# Fitting a helical minibinder to L-rhamnose mutarotase

A protein surface that mixes charges, amides and hydrocarbon poses a chemical problem: a binder has to cover the nonpolar parts while leaving each polar group either a partner or access to water. The site considered here, on L-rhamnose mutarotase from Pseudomonadota, is such a surface, and the binder is a 65-residue helical miniprotein. All structures and binding outcomes below are computed predictions, not experimental measurements.

Target sequence: MTHRHCFALDLIDQSQAVEAYEAWHRPGKTPAEVITFFRNQGVEDLQIFRAGNRLFMILDLCDEVSAEDFANAGNGAGVMKAWEDKMSAYQQPIVFGSVASQTPSQSWVVMSELFNFKGHL

Starting binder sequence: SEAAVAERALKLLEEQGGKPGLDAAIDEVLRAYRSGEITEAEKYRLFRRLVNRFIEMEKEEAARQ

A model of the two together, with the target as the first chain:
């Protein structure tokens, strides 16, 4: 079984920056050690979607791994930190709610589930 | 310093050009950040300068084509 986590983030709203960011995510362009890290940390699937400059990430983790466990493992893995630092050049933060509760650090924002169809069946 | 790193990174971007030039420039900024030459705030300012310059260069190239 897996648990699904959803995140949002913005890109710099210029087509050239959006295109460059997308190029890094084509097969063969994302560093192999990043892909290996995902496999080793219990990622069942990871998809990133875009509408304009808004990104939406769906992360499916195996039941044994919390989103916090995955994030902590990434912070401790130099290759993941390096990858996230590089990607941050193309990104800009989203601020939701109180500014005091969020940092301006190019971090993905956790999304709350509003509706779950299976909960109504 | 932020100015010294900007000069080196912009040179890389301008000499190489395109996405590879931007990639090289970003890597130089990250190297300087990891070595303590610049702060995190300086890193993000330089990133924005590099991306803006890359966008300008891409628009200039398209206009010549």
């Amino acid at each position: 079984m897996t648990h699904r986590h959803c995140f949002a983030l913005d890109l710099i709203d210029q087509s050239q920056a959006v295109e460059a960011y997308e190029a890094w995510h084509r097969p063969g362009k994302t560093p192999a050690e990043v892909i290996t890290f995902f496999r080793n940390q219990g990622v069942e699937d990871l998809q990133i979607f875009r509408a304009g400059n808004r990104l939406f990430m769906i992360l499916d983790l195996c039941d044994e791994v919390s989103a916090e466990d995955f994030a902590n493992a990434g912070n401790g893995a130099g290759v993941m930190k390096a990858w996230e630092d590089k990607m941050s050049a193309y990104q800009q933060p989203i601020v939701f709610g109180s500014v005091a509760s969020q940092t301006p650090s190019q971090s993905w924002v956790v999304m709350s589930e509003l509706f779950n169809f299976k909960g109504h069946l | 310093s932020e100015a010294a790193v900007a000069e080196r990174a912009l040179k890389l971007l301008e000499e190489q050009g395109g996405k590879p030039g931007l990639d090289a420039a970003i890597d130089e900024v990250l190297r300087a950040y990891r070595s303590g030459e610049i702060t995190e705030a300086e890193k993000y300012r330089l990133f924005r300068r590099l991306v803006n310059r890359f966008i300008e260069m891409e628009k200039e190239e398209a206009a010549r084509q």

The starting binder meets the target with its second and third helices. Helix 2 lies against a helical region that includes target Ala20, Trp24, Asp85, Lys86, Ala89 and Tyr90. Helix 3 shares part of that region and extends to target Ile12, Gln14, Gln16 and Gln106. Every replacement is in the binder, and each mutant is made from, and compared with, the best design so far.

## p.Ile26Arg

Predicted binding to the target after p.Ile26Arg is greatly reduced. Binder Ile26, in helix 2, rests against target Lys86, Ala89 and Tyr90, where a lysine stem, a methyl group and a ring offer nonpolar surface. The mutant cannot be placed reliably on the target, so its contacts are unknown. Arginine plausibly brings too much length and charge to this spot. Ile26 stays.

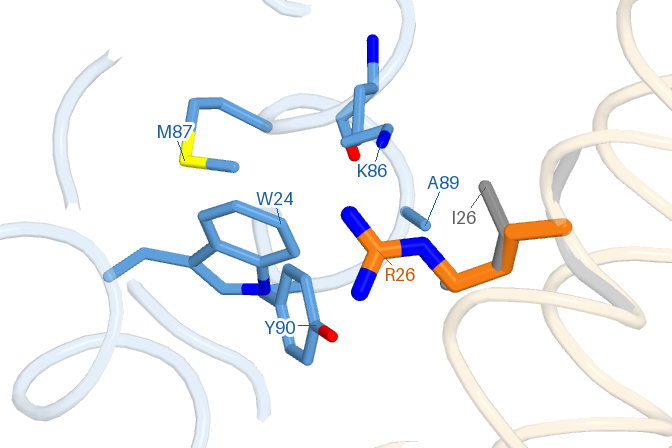
Close-up of p.Ile26Arg laid onto the earlier design's pose, with the old side chain gray, the new one orange, and target Trp24, Lys86, Met87, Ala89 and Tyr90 blue. These views use one predicted model apiece and draw its polar contacts as dashes; the text goes by what most predictions agree on, which may be fewer bonds.

## p.Ser1Gly/p.Thr39Ser

The predicted effect of p.Ser1Gly/p.Thr39Ser on binding is about neutral. Both positions lie in binder loops, without lasting target contact before or after. The salt bridge from binder Asp23 to target Lys86 disappears at no evident cost. Neither replacement is kept.

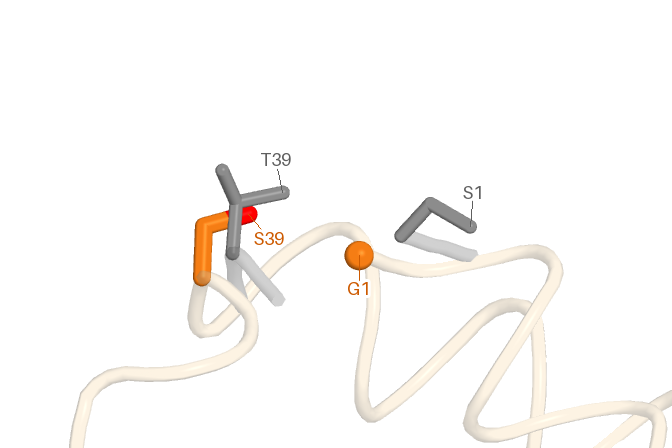
Close-up of p.Ser1Gly/p.Thr39Ser, with no target residue near enough to be drawn.

## p.Leu22Phe

Against the best design so far, the p.Leu22Phe mutant ranks far lower for predicted binding. Leu22, in binder helix 2, leans on target Tyr90, whereas the mutant gives no trustworthy arrangement of the complex. Aromatic rings can pair well, but the larger, rigid phenylalanine may not fit where leucine does. Leu22 stays.

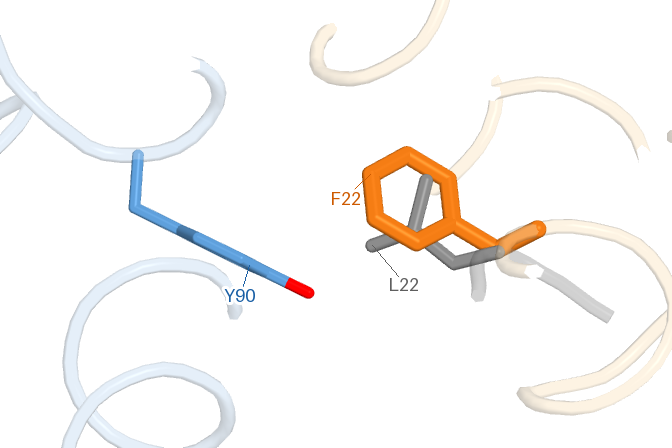
Close-up of p.Leu22Phe beside target Tyr90.

## p.Ile26Val

With p.Ile26Val, predicted binding goes down. Valine, one carbon smaller, still touches target Lys86 and Ala89 but no longer reaches target Tyr90. Elsewhere, binder Lys19 gains contact with target Trp24, and binder Asp23 loses its salt bridge. Together with the arginine result, this suggests that position 26 needs a nonpolar side chain of sufficient reach. Isoleucine is retained.

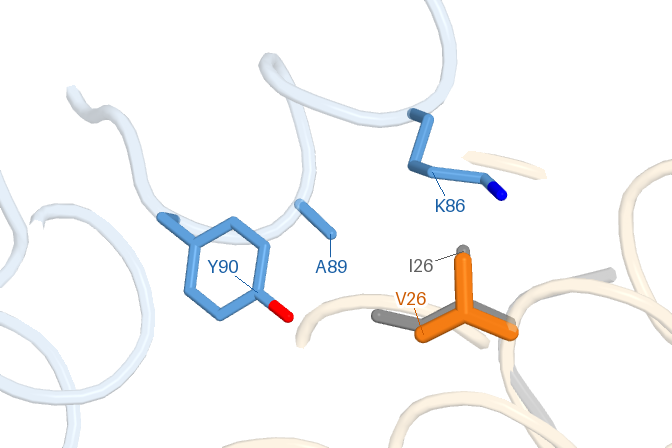
Close-up of p.Ile26Val with target Lys86, Ala89 and Tyr90.

## p.Tyr33Trp/p.Phe47Gly

Modelled binding after p.Tyr33Trp/p.Phe47Gly is reduced. In binder helix 2, Trp33 reaches target Lys81, where tyrosine had no stable contact. In helix 3, Gly47 only grazes target Ala89, which the phenyl ring had covered. Binder Tyr44 gains contact with target Ser88, and binder Arg48 a hydrogen bond to the backbone of target Gln91. Glycine's lost packing and poor helix propensity may outweigh these gains, though the replacements are not separated. Both are discarded.

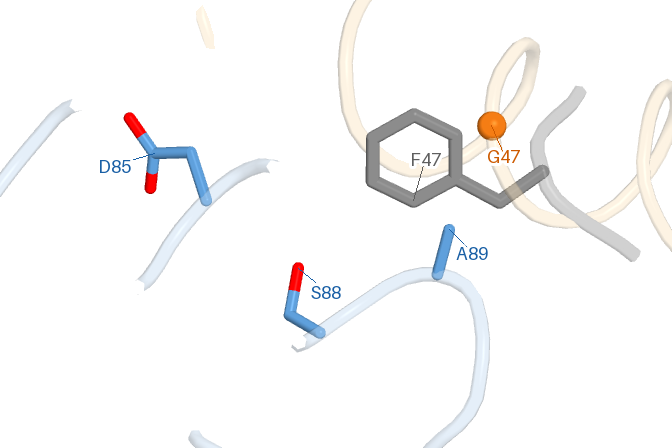
Close-up of p.Phe47Gly with target Asp85, Ser88 and Ala89.

## p.Lys59Arg

The computed effect of p.Lys59Arg on binding is roughly neutral. Near the end of binder helix 3, lysine's contact with target Gln16 gives way to a hydrogen bond from arginine to target Gln14. Such a bond may be worth little, since water can satisfy both partners. The starting design remains the best so far.

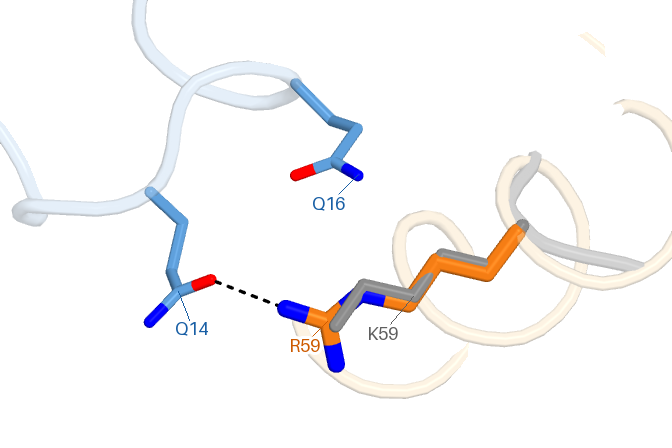
Close-up of p.Lys59Arg with target Gln14 and Gln16.

## p.Asn52Tyr/p.Phe54Trp

Compared with the best design so far, the p.Asn52Tyr/p.Phe54Trp mutant ranks higher for predicted binding. In binder helix 3, Asn52 had no persistent partner, whereas Tyr52 lies against target Ile12. Binder Trp54 meets target Gln16, as phenylalanine did. Broader aromatic surfaces probably cover more of the target, although neither replacement can be credited alone.

The gain comes despite losses in helix 2: binder Lys19 leaves target Ala23, and binder Asp23 parts from target Trp24 and Lys86. Both replacements are carried forward.

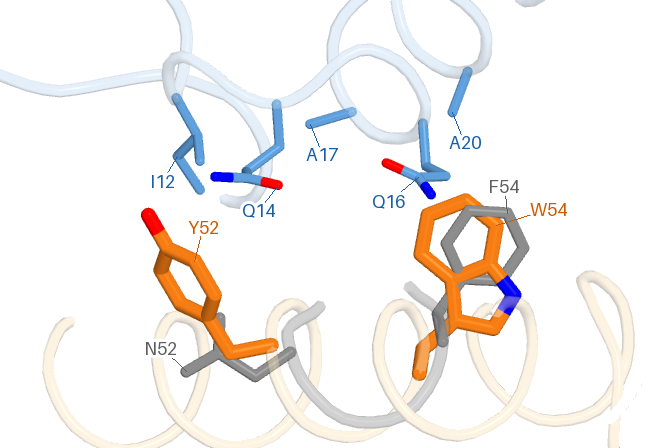
Close-up of p.Asn52Tyr/p.Phe54Trp with target Ile12, Gln14, Gln16, Ala17 and Ala20.

## p.Lys43Thr/p.Tyr44Ile

With p.Lys43Thr/p.Tyr44Ile, predicted binding falls sharply. In binder helix 3, the short, neutral Thr43 cannot reproduce lysine's salt bridge to target Asp85. Binder Tyr44 touches target Ser88 in the current model, while isoleucine meets target Pro104 instead. Binder Val51 gains target Tyr90, and binder Lys19 loses target Ala20. Both new residues are beta-branched, so a less stable helix could add to the cost of the lost contacts. Neither is kept.

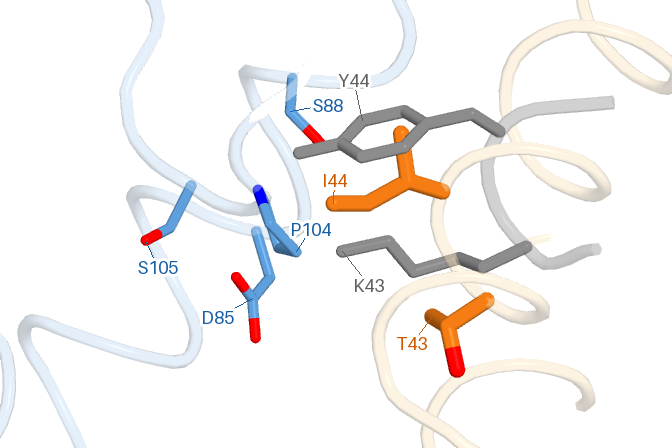
Close-up of p.Lys43Thr/p.Tyr44Ile with target Asp85, Ser88, Pro104 and Ser105.

## p.Lys19Val/p.Lys59Glu

Predicted binding to the target after p.Lys19Val/p.Lys59Glu is improved. In binder helix 2, Lys19 touched target Ala20, while Val19 settles against target Trp24, a natural partner for a small hydrophobic group. Binder position 59 stays peripheral: lysine brushed target Gln14 and Gln16, and glutamate brushes only the latter.

Binder Asp23 regains target Trp24 and its salt bridge to target Lys86, while binder Lys43 loses its bridge to target Asp85. The contacts point toward better seating of helix 2, but the charge reversal at position 59 could also contribute. Both replacements are carried forward.

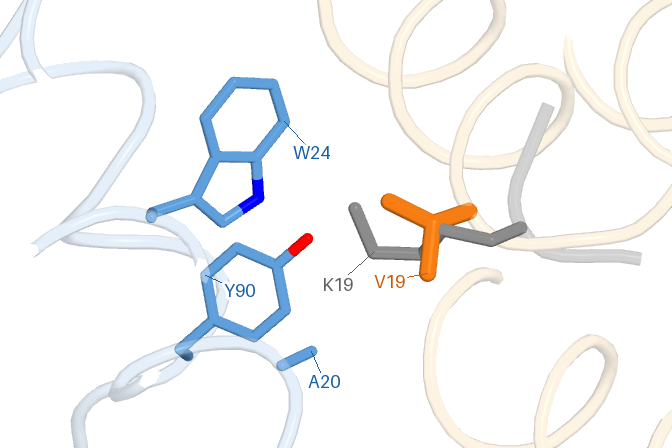
Close-up of p.Lys19Val with target Ala20, Trp24 and Tyr90.

## p.Tyr44Ser/p.Phe47Val

The expected effect of p.Tyr44Ser/p.Phe47Val on binding is a reduction. Binder Tyr44, now against target Gln106, becomes a serine with no regular partner, while Val47 preserves the contact with target Ala89. Binder Val51 also reaches that alanine, but binder Ile26 loses target Lys86 and Ala89, and binder Tyr52 loses target Gln14. Removing both rings from helix 3 seems to disturb the wider interface. The mutant is set aside.

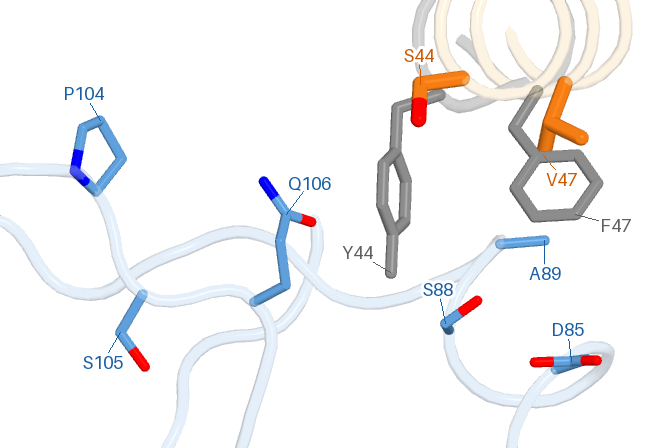
Close-up of p.Tyr44Ser/p.Phe47Val with target Asp85, Ser88, Ala89, Pro104, Ser105 and Gln106.

## p.Ile55His

Set against the best design so far, the p.Ile55His mutant ranks far lower for predicted binding. Ile55, in binder helix 3, lies against target Gln14 and Gln16. Histidine keeps these contacts and adds hydrogen bonds to both, yet binder Val19 loses target Trp24 and binder Trp54 loses target Ala17. Accommodating the ring may shift the binder, and hydrogen bonds that replace bonds to water need not repay that cost. Ile55 stays.

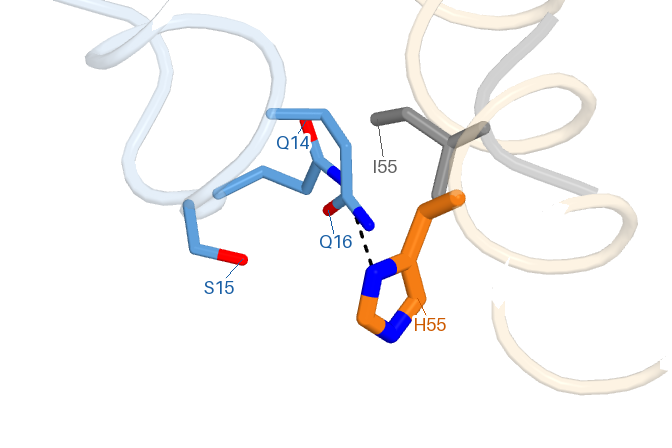
Close-up of p.Ile55His with target Gln14, Ser15 and Gln16.

## p.Arg34Tyr

With p.Arg34Tyr, predicted binding goes up. Arg34, in binder helix 2, forms a salt bridge with target Asp85 at this stage, and tyrosine offers the same carboxylate a hydrogen bond. Tyrosine is less flexible and cheaper to remove from water, which may explain why the neutral partner does better. This replacement is carried forward.

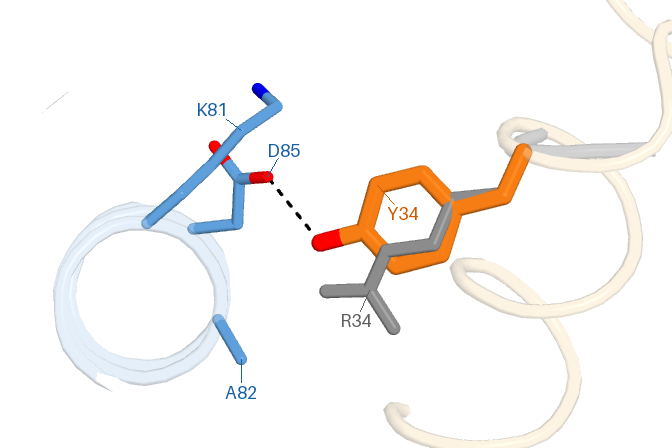
Close-up of p.Arg34Tyr with target Lys81, Ala82 and Asp85.

## p.Arg48Met/p.Trp54Phe

Computed binding after p.Arg48Met/p.Trp54Phe is greatly reduced. Arg48, in binder helix 3, lies along target Ile12 and hydrogen-bonds to the backbone of target Gln91; methionine does neither. Binder Trp54 now spans target Gln16, Ala17 and Ala20, whereas phenylalanine reaches only the glutamine. New contacts from binder Ile26 to target Tyr90 and binder Glu58 to target Gln16 evidently do not compensate. Either replacement could dominate the loss, and neither is kept.

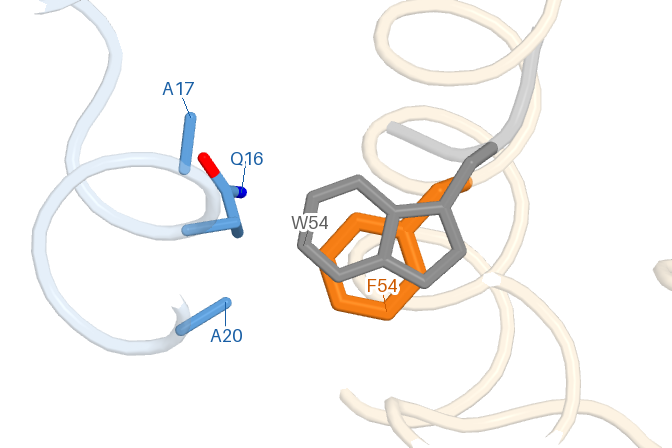
Close-up of p.Trp54Phe with target Gln16, Ala17 and Ala20.

## p.Phe47Trp/p.Arg48Asn

The predicted effect of p.Phe47Trp/p.Arg48Asn on binding is a large reduction. Binder Trp47 extends beyond target Ala89 to target Asp85 and Ser88, but the short Asn48 loses target Ile12 and the Gln91 backbone. A second large drop on removing Arg48 suggests that its reach and hydrogen bonding matter, although crowding by tryptophan is also possible. Both replacements are dropped.

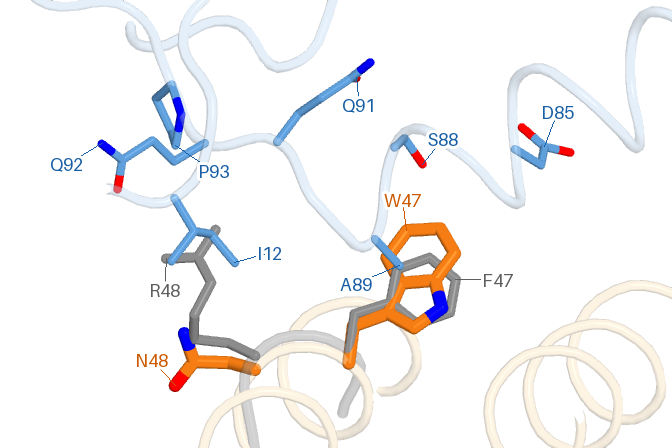
Close-up of p.Phe47Trp/p.Arg48Asn with target residues including Ile12, Asp85, Ser88, Ala89 and Gln91.

## p.Tyr44Gln/p.Ile55Arg

Beside the best design so far, the p.Tyr44Gln/p.Ile55Arg mutant ranks much lower for modelled binding. Binder position 44 trades contact with target Gln106 for a hydrogen bond to target Ser88, and Arg55 keeps target Gln14 but loses Gln16. Binder Ile26 gains target Tyr90 and binder Lys43 pairs with target Asp85, while binder Val19 leaves target Trp24. That loss echoes the histidine mutant, though position 44 may share the responsibility here. Neither replacement is kept.

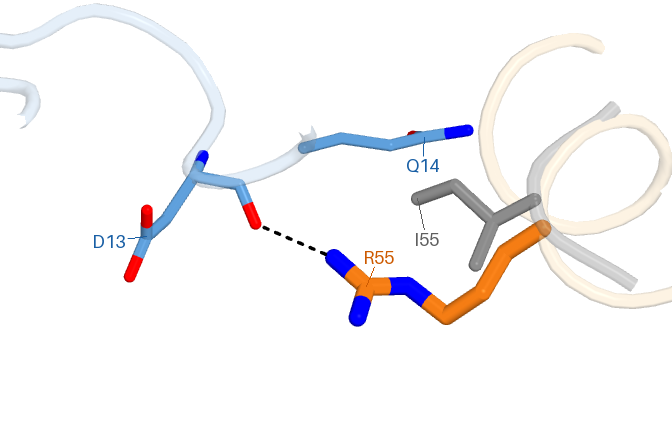
Close-up of p.Ile55Arg, the old binder laid onto the new pose, with target Asp13 and Gln14.

## p.Phe47Pro

With p.Phe47Pro, expected binding goes down. Proline still touches target Ala89, but it lacks the backbone NH that a helix needs and may distort helix 3. Consistent with this, binder Val19, Tyr52 and Trp54 lose target Trp24, Gln14 and Ala17, respectively. Binder Lys43 gains a salt bridge to target Asp85 but also approaches the like charge of target Lys81. Phe47 stays.

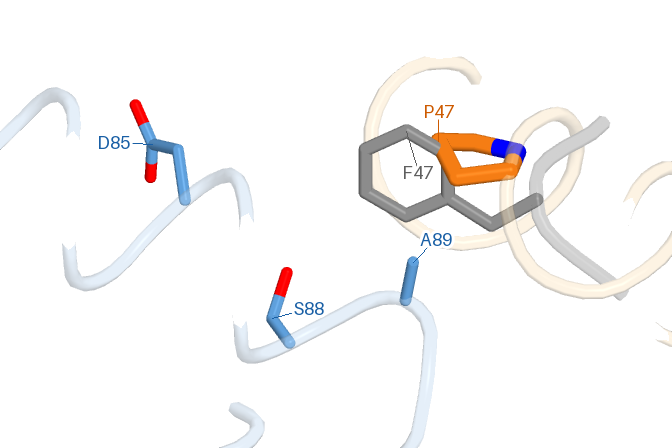
Close-up of p.Phe47Pro with target Asp85, Ser88 and Ala89.

## p.Leu30Phe/p.Ile55Leu

Predicted binding after p.Leu30Phe/p.Ile55Leu is strongly reduced. In binder helix 2, Leu30 rests on target Asp85 and Lys86, whereas phenylalanine covers target Lys81, Ala82 and Asp85. The neighbouring binder Tyr34 loses its hydrogen bond, perhaps through crowding.

Binder Leu55 retains target Gln14 and Gln16, but binder Tyr52 loses target Gln14, so even this exchange of isomers may matter. Binder Lys43 gains a salt bridge to target Asp85, and binder Val51 reaches target Ala89. The cost cannot be assigned to either replacement alone, and both are discarded.

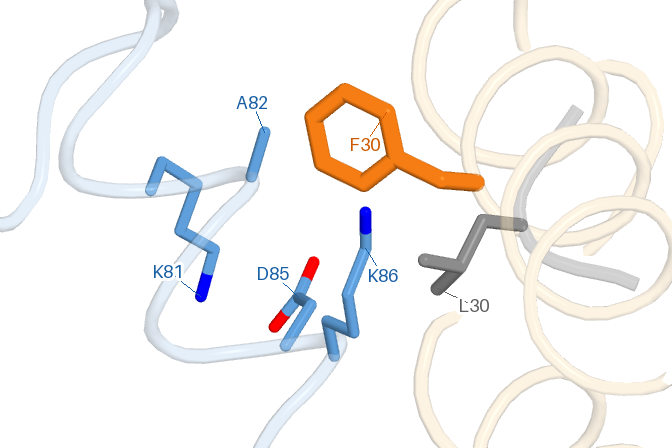
Close-up of p.Leu30Phe with target Lys81, Ala82, Asp85 and Lys86.

## p.Tyr34Ile

Judged against the best design so far, the effect of p.Tyr34Ile is a reduction in predicted binding. Isoleucine is shorter, has no hydroxyl for target Asp85, and makes no sustained target contact. Binder Lys43 pairs with that aspartate instead, apparently without making up the difference. This supports a role for tyrosine's reach and hydrogen bond, and Tyr34 stays.

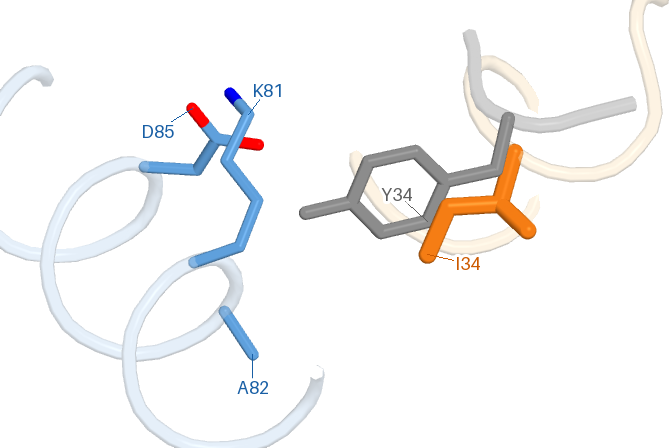
Close-up of p.Tyr34Ile with target Lys81, Ala82 and Asp85.

## p.Asp23Lys

Compared with the best design so far, the p.Asp23Lys mutant ranks far lower for predicted binding. In binder helix 2, either side chain touches target Trp24, but lysine puts a positive charge beside target Lys86, where aspartate made a salt bridge. Some earlier mutants lose that bridge without a net penalty, so repulsion is the likelier cause of so large a drop. Asp23 stays.

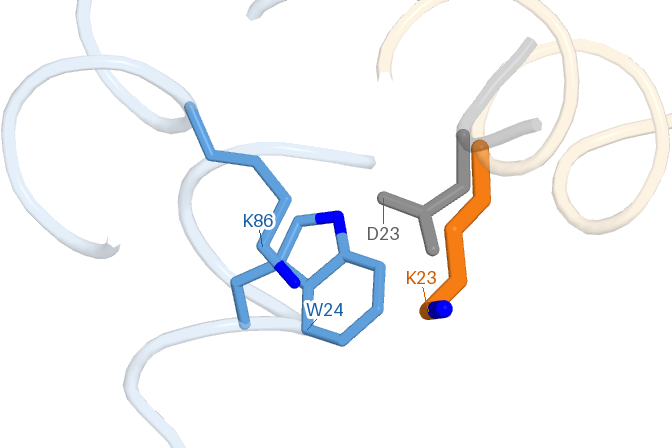
Close-up of p.Asp23Lys with target Trp24 and Lys86.

## p.Lys19Val/p.Arg34Tyr/p.Asn52Tyr/p.Phe54Trp/p.Lys59Glu

The best design overall carries these five replacements. It ranks far above the starting design for predicted binding, and its interface is modelled with confidence.

Final binder sequence: SEAAVAERALKLLEEQGGVPGLDAAIDEVLRAYYSGEITEAEKYRLFRRLVYRWIEMEEEEAARQ

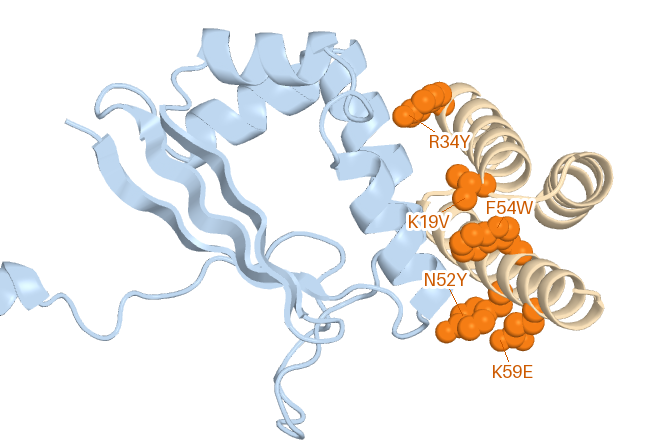
The whole final complex, with the target pale blue, the binder pale orange and the side chains that differ from the start as orange spheres.

## What this target wants from a binder

On binder helix 2, the predictions favor closely fitting aliphatic side chains: Leu22 against target Tyr90, Ile26 against target Lys86 and Ala89, and, judging from paired replacements, Val19 against target Trp24 and Leu30 against target Asp85 and Lys86. They also favor an acidic residue at binder position 23, facing target Lys86 alongside the untested binder Asp27, and a tyrosine at position 34 to hydrogen-bond with target Asp85.

On binder helix 3, they favor Phe47 over target Ala89 and Ile55 against target Gln14 and Gln16. Paired replacements further support Tyr44 near target Gln106, Arg48 reaching target Ile12 and the Gln91 backbone, and the broad rings of Tyr52 and Trp54 across the target surface from Ile12 to Ala20.

The predictions disfavor positive charge at binder positions 23 and 26, a smaller side chain at 26, a phenyl ring at 22 and possibly 30, helix-breaking residues at 47, and histidine at 55. Across this site, they favor preserving the fit of both helices over adding a hydrogen bond or salt bridge at its expense.